The surface that this nanobody covered on L-dopachrome isomerase from Peronosporaceae was mostly loop and largely nonpolar. It took in the amino terminus, a stretch bearing two phenylalanines, a strand leading to an arginine, and a proline-rich tail. None of these binders was made or assayed, so every structure and outcome below is a prediction.

Target sequence: MPYASVTSNVARCSVDYSAASTAIAETLEESLGFPAQFMMVELNLDVPMILGLNDEPTAYAQVRCIGRIDAERNPKTIAALTKTISEHLKVPAERVYVVLESVKVGNWGANGTTVIPPTN

Starting nanobody: QVQLVESGGGLVQAGGSLRLSCAASGLTGDIFAAGWFRQAPGKEREFVAAIFIGGATVYADSVKGRFTISRDNSKNTQYLQMNSLKPEDTAVYYCAAVELRSWLSLNLENYWGQGTQVTVSS

Predicted starting complex, target first:
């Protein structure tokens, strides 16, 4: 179950939320291998942000996933997600930061329980 | 009355291979995840491998590159191919399955097998 949070200083009214959220989920399905319908995508727009000491359009993406975050996959995941964010939020690719974090199998919960069986 | 039954365990020399199978019966929903865990004497049960709905696989670092998990959805059976076995792989291996009871609420149910012994001799 991936989770993606994308934060940006771009105006909310300039972004098609449904299209952007869906594109991010589909990009991560391709990159990480989990079906998009199990993804949570959060868009936080109109957030005061700077990069390089200025407030030109910028975005920060934080992705958590049960595994599938490693040195072999990461370059492709980062490139694909950067492209999707840049296209849908109209942020230059060089002003998009992406952080990928692997979550231990037992540390992801849904509906009040872990998504992988507990050991006991 | 979901039941998971492991098979394929046994004694093997270091460097050898084994293939574990786990057949599931009684499932009424889709399988969200299928996995293997192991417990060596005197140690806690640890995660080995999982395959998630859609085909994504995840491995413990200690087995990555040596073990391969797979699933045949038509037979409700998951497999663990274990290659390049080491004495430290000796453990009881448990299969596990996570049934998706509702897509809308991500309602999951967990099931365990009874375990199969794998012994790797030096």
């Amino acid at each position: 179950m991936p989770y993606a949070s994308v934060t940006s200083n771009v105006a909310r009214c300039s972004v098609d939320y449904s299209a952007a959220s869906t594109a991010i989920a589909e990009t991560l399905e391709e990159s990480l291998g989990f079906p998009a319908q199990f993804m949570m995508v959060e868009l936080n727009l109109d957030v005061p942000m700077i990069l390089g000491l200025n407030d030109e359009p910028t975005a920060y993406a934080q992705v958590r996933c049960i595994g599938r975050i490693d040195a072999e996959r990461n370059p492709k995941t980062i490139a694909a997600l950067t492209k999707t964010i840049s296209e849908h939020l109209k942020v230059p690719a060089e002003r998009v930061y992406v952080v990928l974090e692997s979550v231990k199998v037992g540390n992801w919960g849904a509906n009040g329980t872990t998504v992988i069986p507990p050991t006991n | 009355q979901v039941q998971l039954v492991e098979s394929g365990g046994g004694l093997v020399q270091a460097g050898g291979s084994l293939r574990l199978s786990c057949a599931a019966s009684g499932l009424t929903g889709d399988i969200f995840a299928a996995g293997w865990f192991r417990q060596a004497p005197g140690k806690e049960r640890e995660f080995v491998a999982a395959i998630f709905i859609g085909g994504a696989t995840v491995y413990a670092d200690s087995v990555k590159g040596r073990f391969t998990i797979s699933r045949d959805n038509s037979k409700n059976t998951q497999y663990l191919q274990m290659n390049s076995l080491k004495p430290e792989d000796t453990a009881v291996y448990y299969c596990a399955a996570v049934e998706l009871r509702s897509w809308l609420s991500l309602n999951l149910e967990n099931y365990w097998g009874q375990g199969t012994q794998v012994t790797v001799s030096s």

Residues are numbered sequentially along each chain, not by an antibody scheme. At the start, the binder's CDR1 and CDR3 met the target's M1 and F38, while CDR2 ran from G33 and F34 to I66 and R68. The framework and CDR3 shared the tail, V115 to T119. Each mutant was made from the best design so far, the incumbent, and compared with it.

The first mutant carried W103R in CDR3, where the tryptophan had rested against the target's Q37 and F38. Predicted affinity increased, and the arginine was kept. It scarcely reached either residue, so the contacts did not explain the gain. A flexible, charged side chain may simply have suited this position better than a large ring.

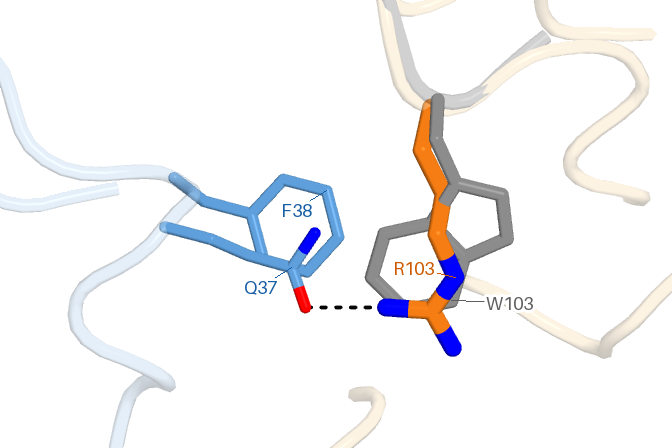
W103R beside target Q37 and F38, with the old side chain in gray, the new one in orange and the target's residues in blue. These views use one predicted model apiece and draw its polar contacts as dashes; the text follows the consensus of the predictions, so the two can differ.

I53W enlarged a CDR2 residue that had lain against the target's P35 and F38. This mutant underperformed in silico and was dropped. The tryptophan still touched F38 but no longer P35, and its rigid ring was probably too bulky to settle where isoleucine had.

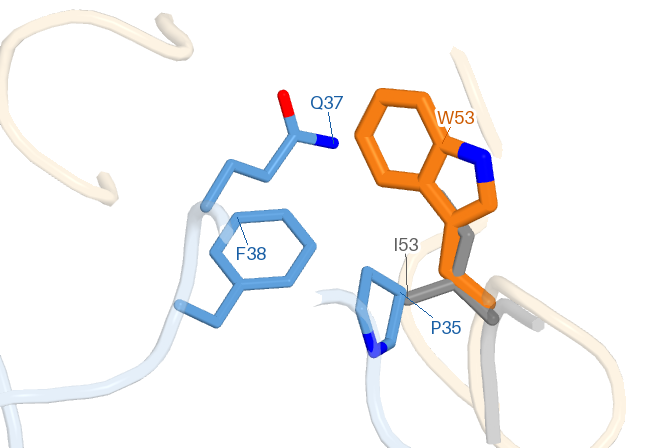
I53W with target P35, Q37 and F38.

F32I, I53Q, V58P and L100A were introduced together. On the target, F32 had touched M1 and F38, I53 had touched P35 and F38, V58 had met I66 and G67, and L100 had also leaned on F38. The mutant came out far behind in the prediction and was discarded. It had no reliable placement on the target, so no single substitution could be blamed, although shrinking or polarizing several nonpolar neighbors of F38 at once was a plausible cause.

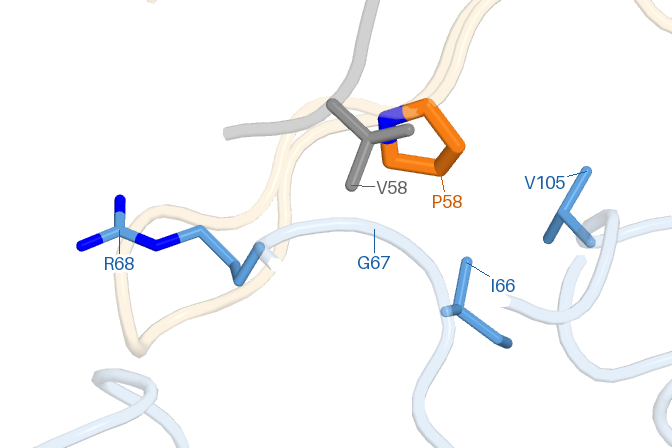
V58P, one of this mutant's substitutions, with target I66, G67, R68 and V105.

F32H exchanged one ring for another at the CDR1 position that contacted the target's M1 and F38. Predicted affinity decreased sharply, and the phenylalanine stayed. Histidine reached both partners, but elsewhere the binder's A56 lost G33, L106 lost A110, and W112 replaced F37 against T119. A polar ring was probably a poor match for methionine and phenylalanine, even while touching them.

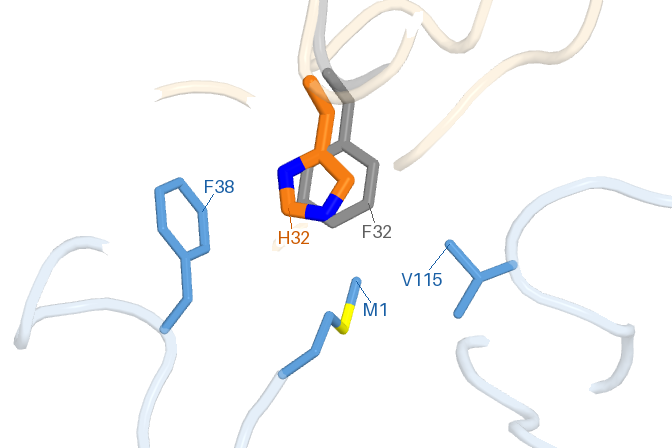
F32H with target M1, F38 and V115.

V58A trimmed the CDR2 side chain that sat on the target's I66 and G67. Predicted affinity was essentially unchanged, and the incumbent stood. Alanine only grazed I66 and V105, but the binder's F52 picked up M1 and V105, and the backbone hydrogen bond to R68 passed from T57 to G54. These adjustments may have offset the lost packing.

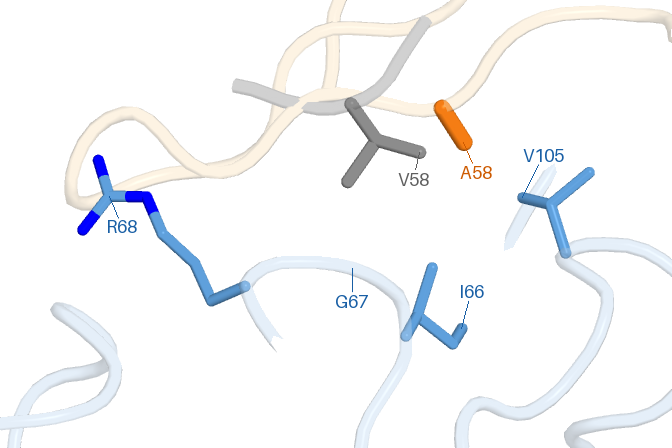
V58A with target I66, G67, R68 and V105.

In CDR1, A33F replaced an alanine that had only brushed the target's I116. The mutant outperformed the incumbent in silico and took its place. The new ring lay against both I116 and P117, and the binder's F52 gained a contact with V105. Phenylalanine apparently filled space that alanine had left empty, giving the nonpolar tail a broad face to rest on.

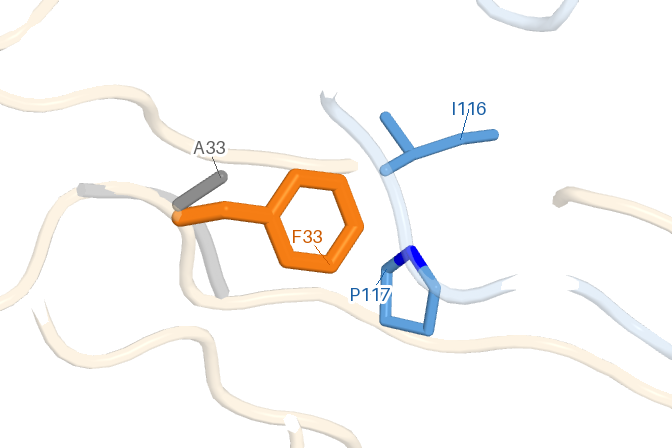
A33F with target I116 and P117.

The next mutant combined I53L, T57Y, V98M and R103F. I53 had contacted the target's P35 and F38, the backbone of T57 had hydrogen-bonded to R68, V98 had touched P117, and R103 had skimmed Q37 and F38. The combination was predicted to bind far worse and was set aside. No dependable pose emerged. Added bulk or the loss of the arginine could have contributed, but the effects could not be separated.

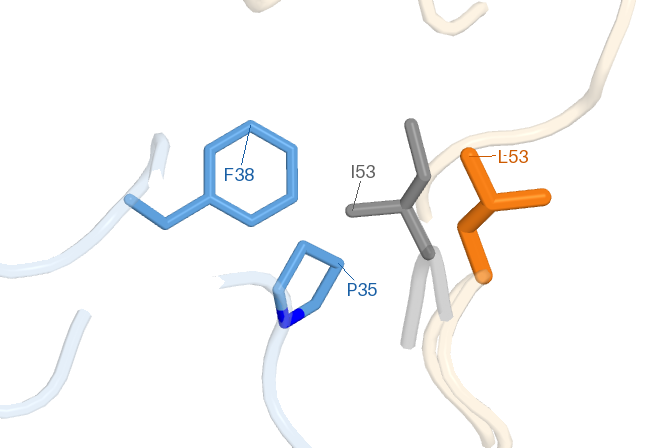
I53L, one of this mutant's substitutions, with target P35 and F38.

A56M lengthened a small CDR2 residue nestled against the target's G33, F34 and R68. It came out behind in the prediction, so alanine remained. Methionine gave up G33 and extended to I66 and G67, while the backbone hydrogen bond to R68 moved from the binder's T57 to G55. The longer chain seemed to win its new contacts by displacing a loop that had already fitted closely.

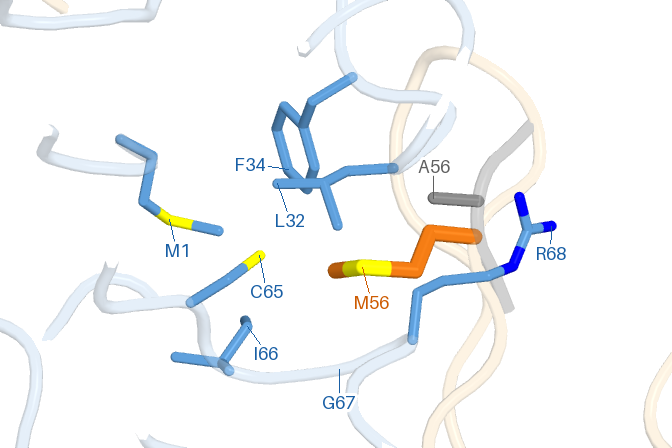
A56M among target residues including F34, I66, G67 and R68.

F32L put an aliphatic side chain where the binder's ring had met the target's M1 and F38. Predicted affinity decreased, and the substitution was not kept. Leucine held M1 but lost F38. In CDR3, L106 gained a backbone hydrogen bond to N111 but left A110, and L108 left V115. Taken with the histidine result, this suggested that the position needed both nonpolar character and the reach of a ring.

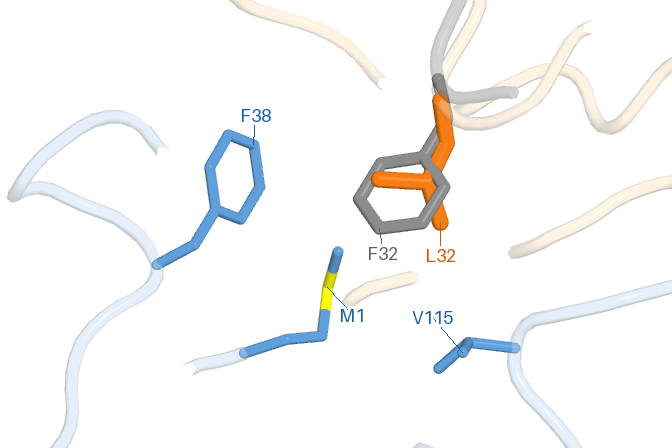
F32L with target M1, F38 and V115.

G54H added a side chain to a CDR2 glycine that had been in faint contact with the target's G33 and P35. The mutant underperformed by a wide margin in silico and was rejected. Histidine pressed against G33, F34 and P35, but the binder's A56 lost G33 and T57 lost its hydrogen bond to R68. The ring probably crowded the loop, or the turn required a backbone shape that glycine adopts most easily.

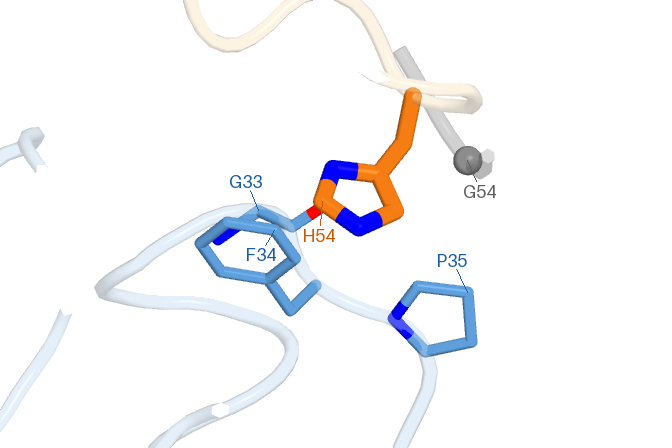
G54H with target G33, F34 and P35.

G29S, T57D, L108P and N110Y were then tried as a set. G29 had made no consistent contact, T57 had bonded through its backbone to the target's R68, L108 had touched V115, and N110 had touched P117. This mutant was predicted to bind better and became the incumbent, with all four substitutions carried forward.

D57 kept the backbone bond and added a salt bridge to R68, while Y110 spread across P117 and P118. P108 just brushed T113, and S29 still had no stable partner. Nearby, the binder's F47 took up I116 as F52 shifted to V115. The charge pair and the aromatic ring against prolines were both plausible sources of the gain, but neither was tested alone.

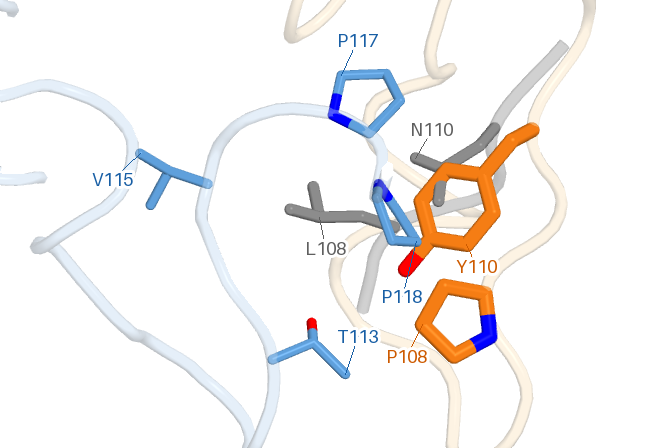
N110Y and L108P with target T113, V115, P117 and P118.

V58M lengthened a valine that by then lay among the target's I66, R68 and V105. Predicted affinity decreased steeply, and valine was retained. Methionine traded R68 for F34, and along the tail the binder's F32 lost V115, F37 lost I116 and R45 lost T119, despite some new contacts there. Since alanine had been tolerated in an earlier incumbent, excess length was the likely problem.

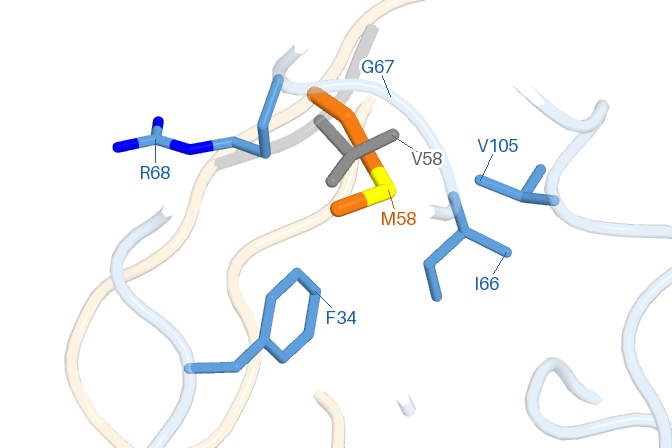
V58M with target F34, I66, G67, R68 and V105.

F32V shortened the CDR1 residue that now spanned the target's M1, F38 and V115. The prediction put it far behind, and the incumbent was unchanged. Valine retained only a glancing contact with M1. The binder's L106 moved onto V115, and R103 lost a hydrogen bond that it made in the incumbent to the backbone of A110. A small branched side chain apparently could not fill the space between the ring's partners.

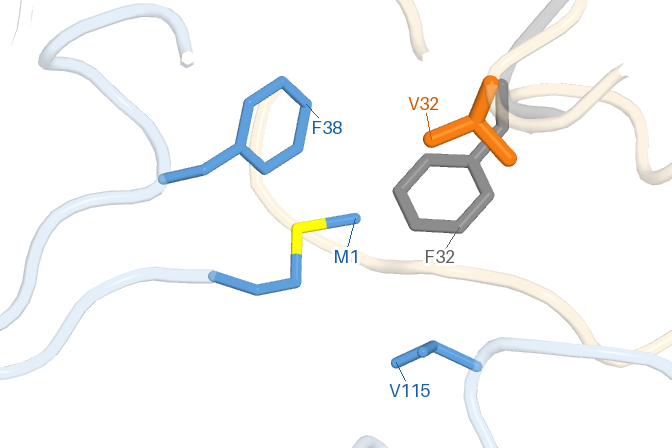
F32V with target M1, F38 and V115.

Another mutant joined three reversions, F33A, D57T and R103W, with Y110D. In the incumbent, F33 had covered the target's I116 and P117, D57 had paired with R68, and Y110 had rested on P117 and P118. R103 had formed hydrogen bonds with A110, N111 and T113. The mutant was predicted to bind much worse and was abandoned. It could not be placed with confidence, which was consistent with removing tail packing, a salt bridge and hydrogen bonds together, though the share of each was unknown.

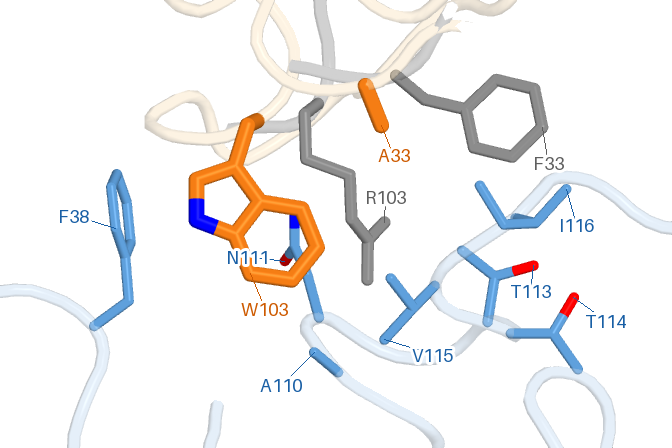
R103W and F33A with target F38 and the stretch from A110 to I116.

I53V shortened the CDR2 isoleucine, whose partner in this incumbent was the target's F38. The mutant came out level in the prediction, and isoleucine was kept. Valine touched both P35 and F38, while the binder's L100 lost F38. Either branched side chain seemed to fit where tryptophan had been too large.

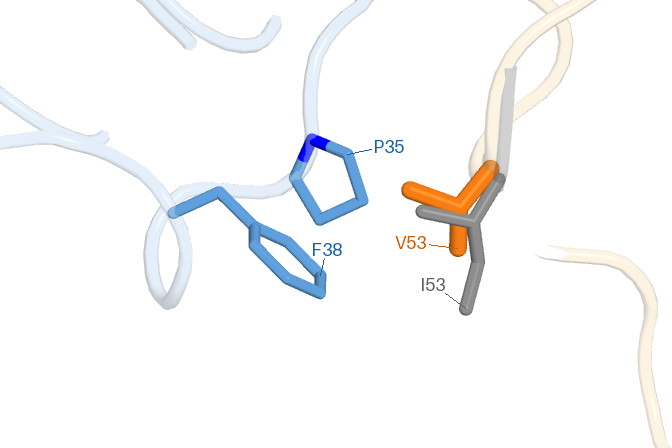
I53V with target P35 and F38.

The best design overall carried G29S, A33F, T57D, W103R, L108P and N110Y. It was predicted to bind far better than the starting nanobody, with a confidently modelled interface.

Final sequence: QVQLVESGGGLVQAGGSLRLSCAASGLTSDIFFAGWFRQAPGKEREFVAAIFIGGADVYADSVKGRFTISRDNSKNTQYLQMNSLKPEDTAVYYCAAVELRSRLSLNPEYYWGQGTQVTVSS

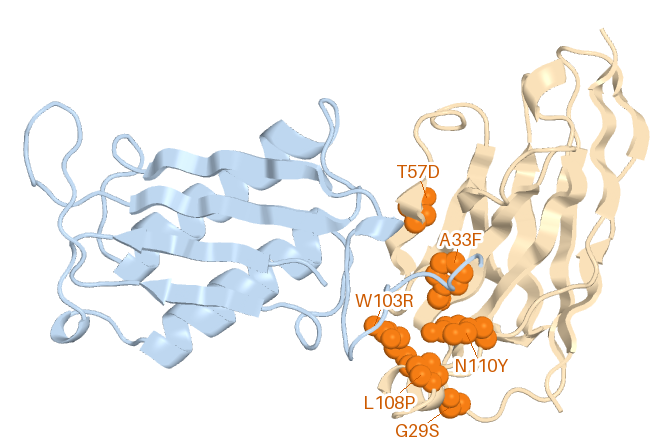
The final complex, with the target in pale blue, the binder in pale orange and the side chains that differ from the start as orange spheres.

Against this target, the predictions favored a nonpolar aromatic at binder position 32, spanning M1, F38 and V115; histidine, leucine and valine all fell short of phenylalanine. They also favored phenylalanine at 33 against I116 and P117, with the binder's F37, F47 and F52 completing the cover of the tail. Arginine was preferred to tryptophan at 103, where it lay beside A110, N111 and T113 in the final model. Aspartate at 57 facing R68 and tyrosine at 110 over the prolines were supported only as part of a group. In CDR2, the predictions favored compact residues: isoleucine or valine at 53, glycine at 54, alanine at 56, and valine or alanine at 58. Extra bulk at those four positions was the thing to avoid, because it lowered predicted affinity even when the larger side chain touched more of the target.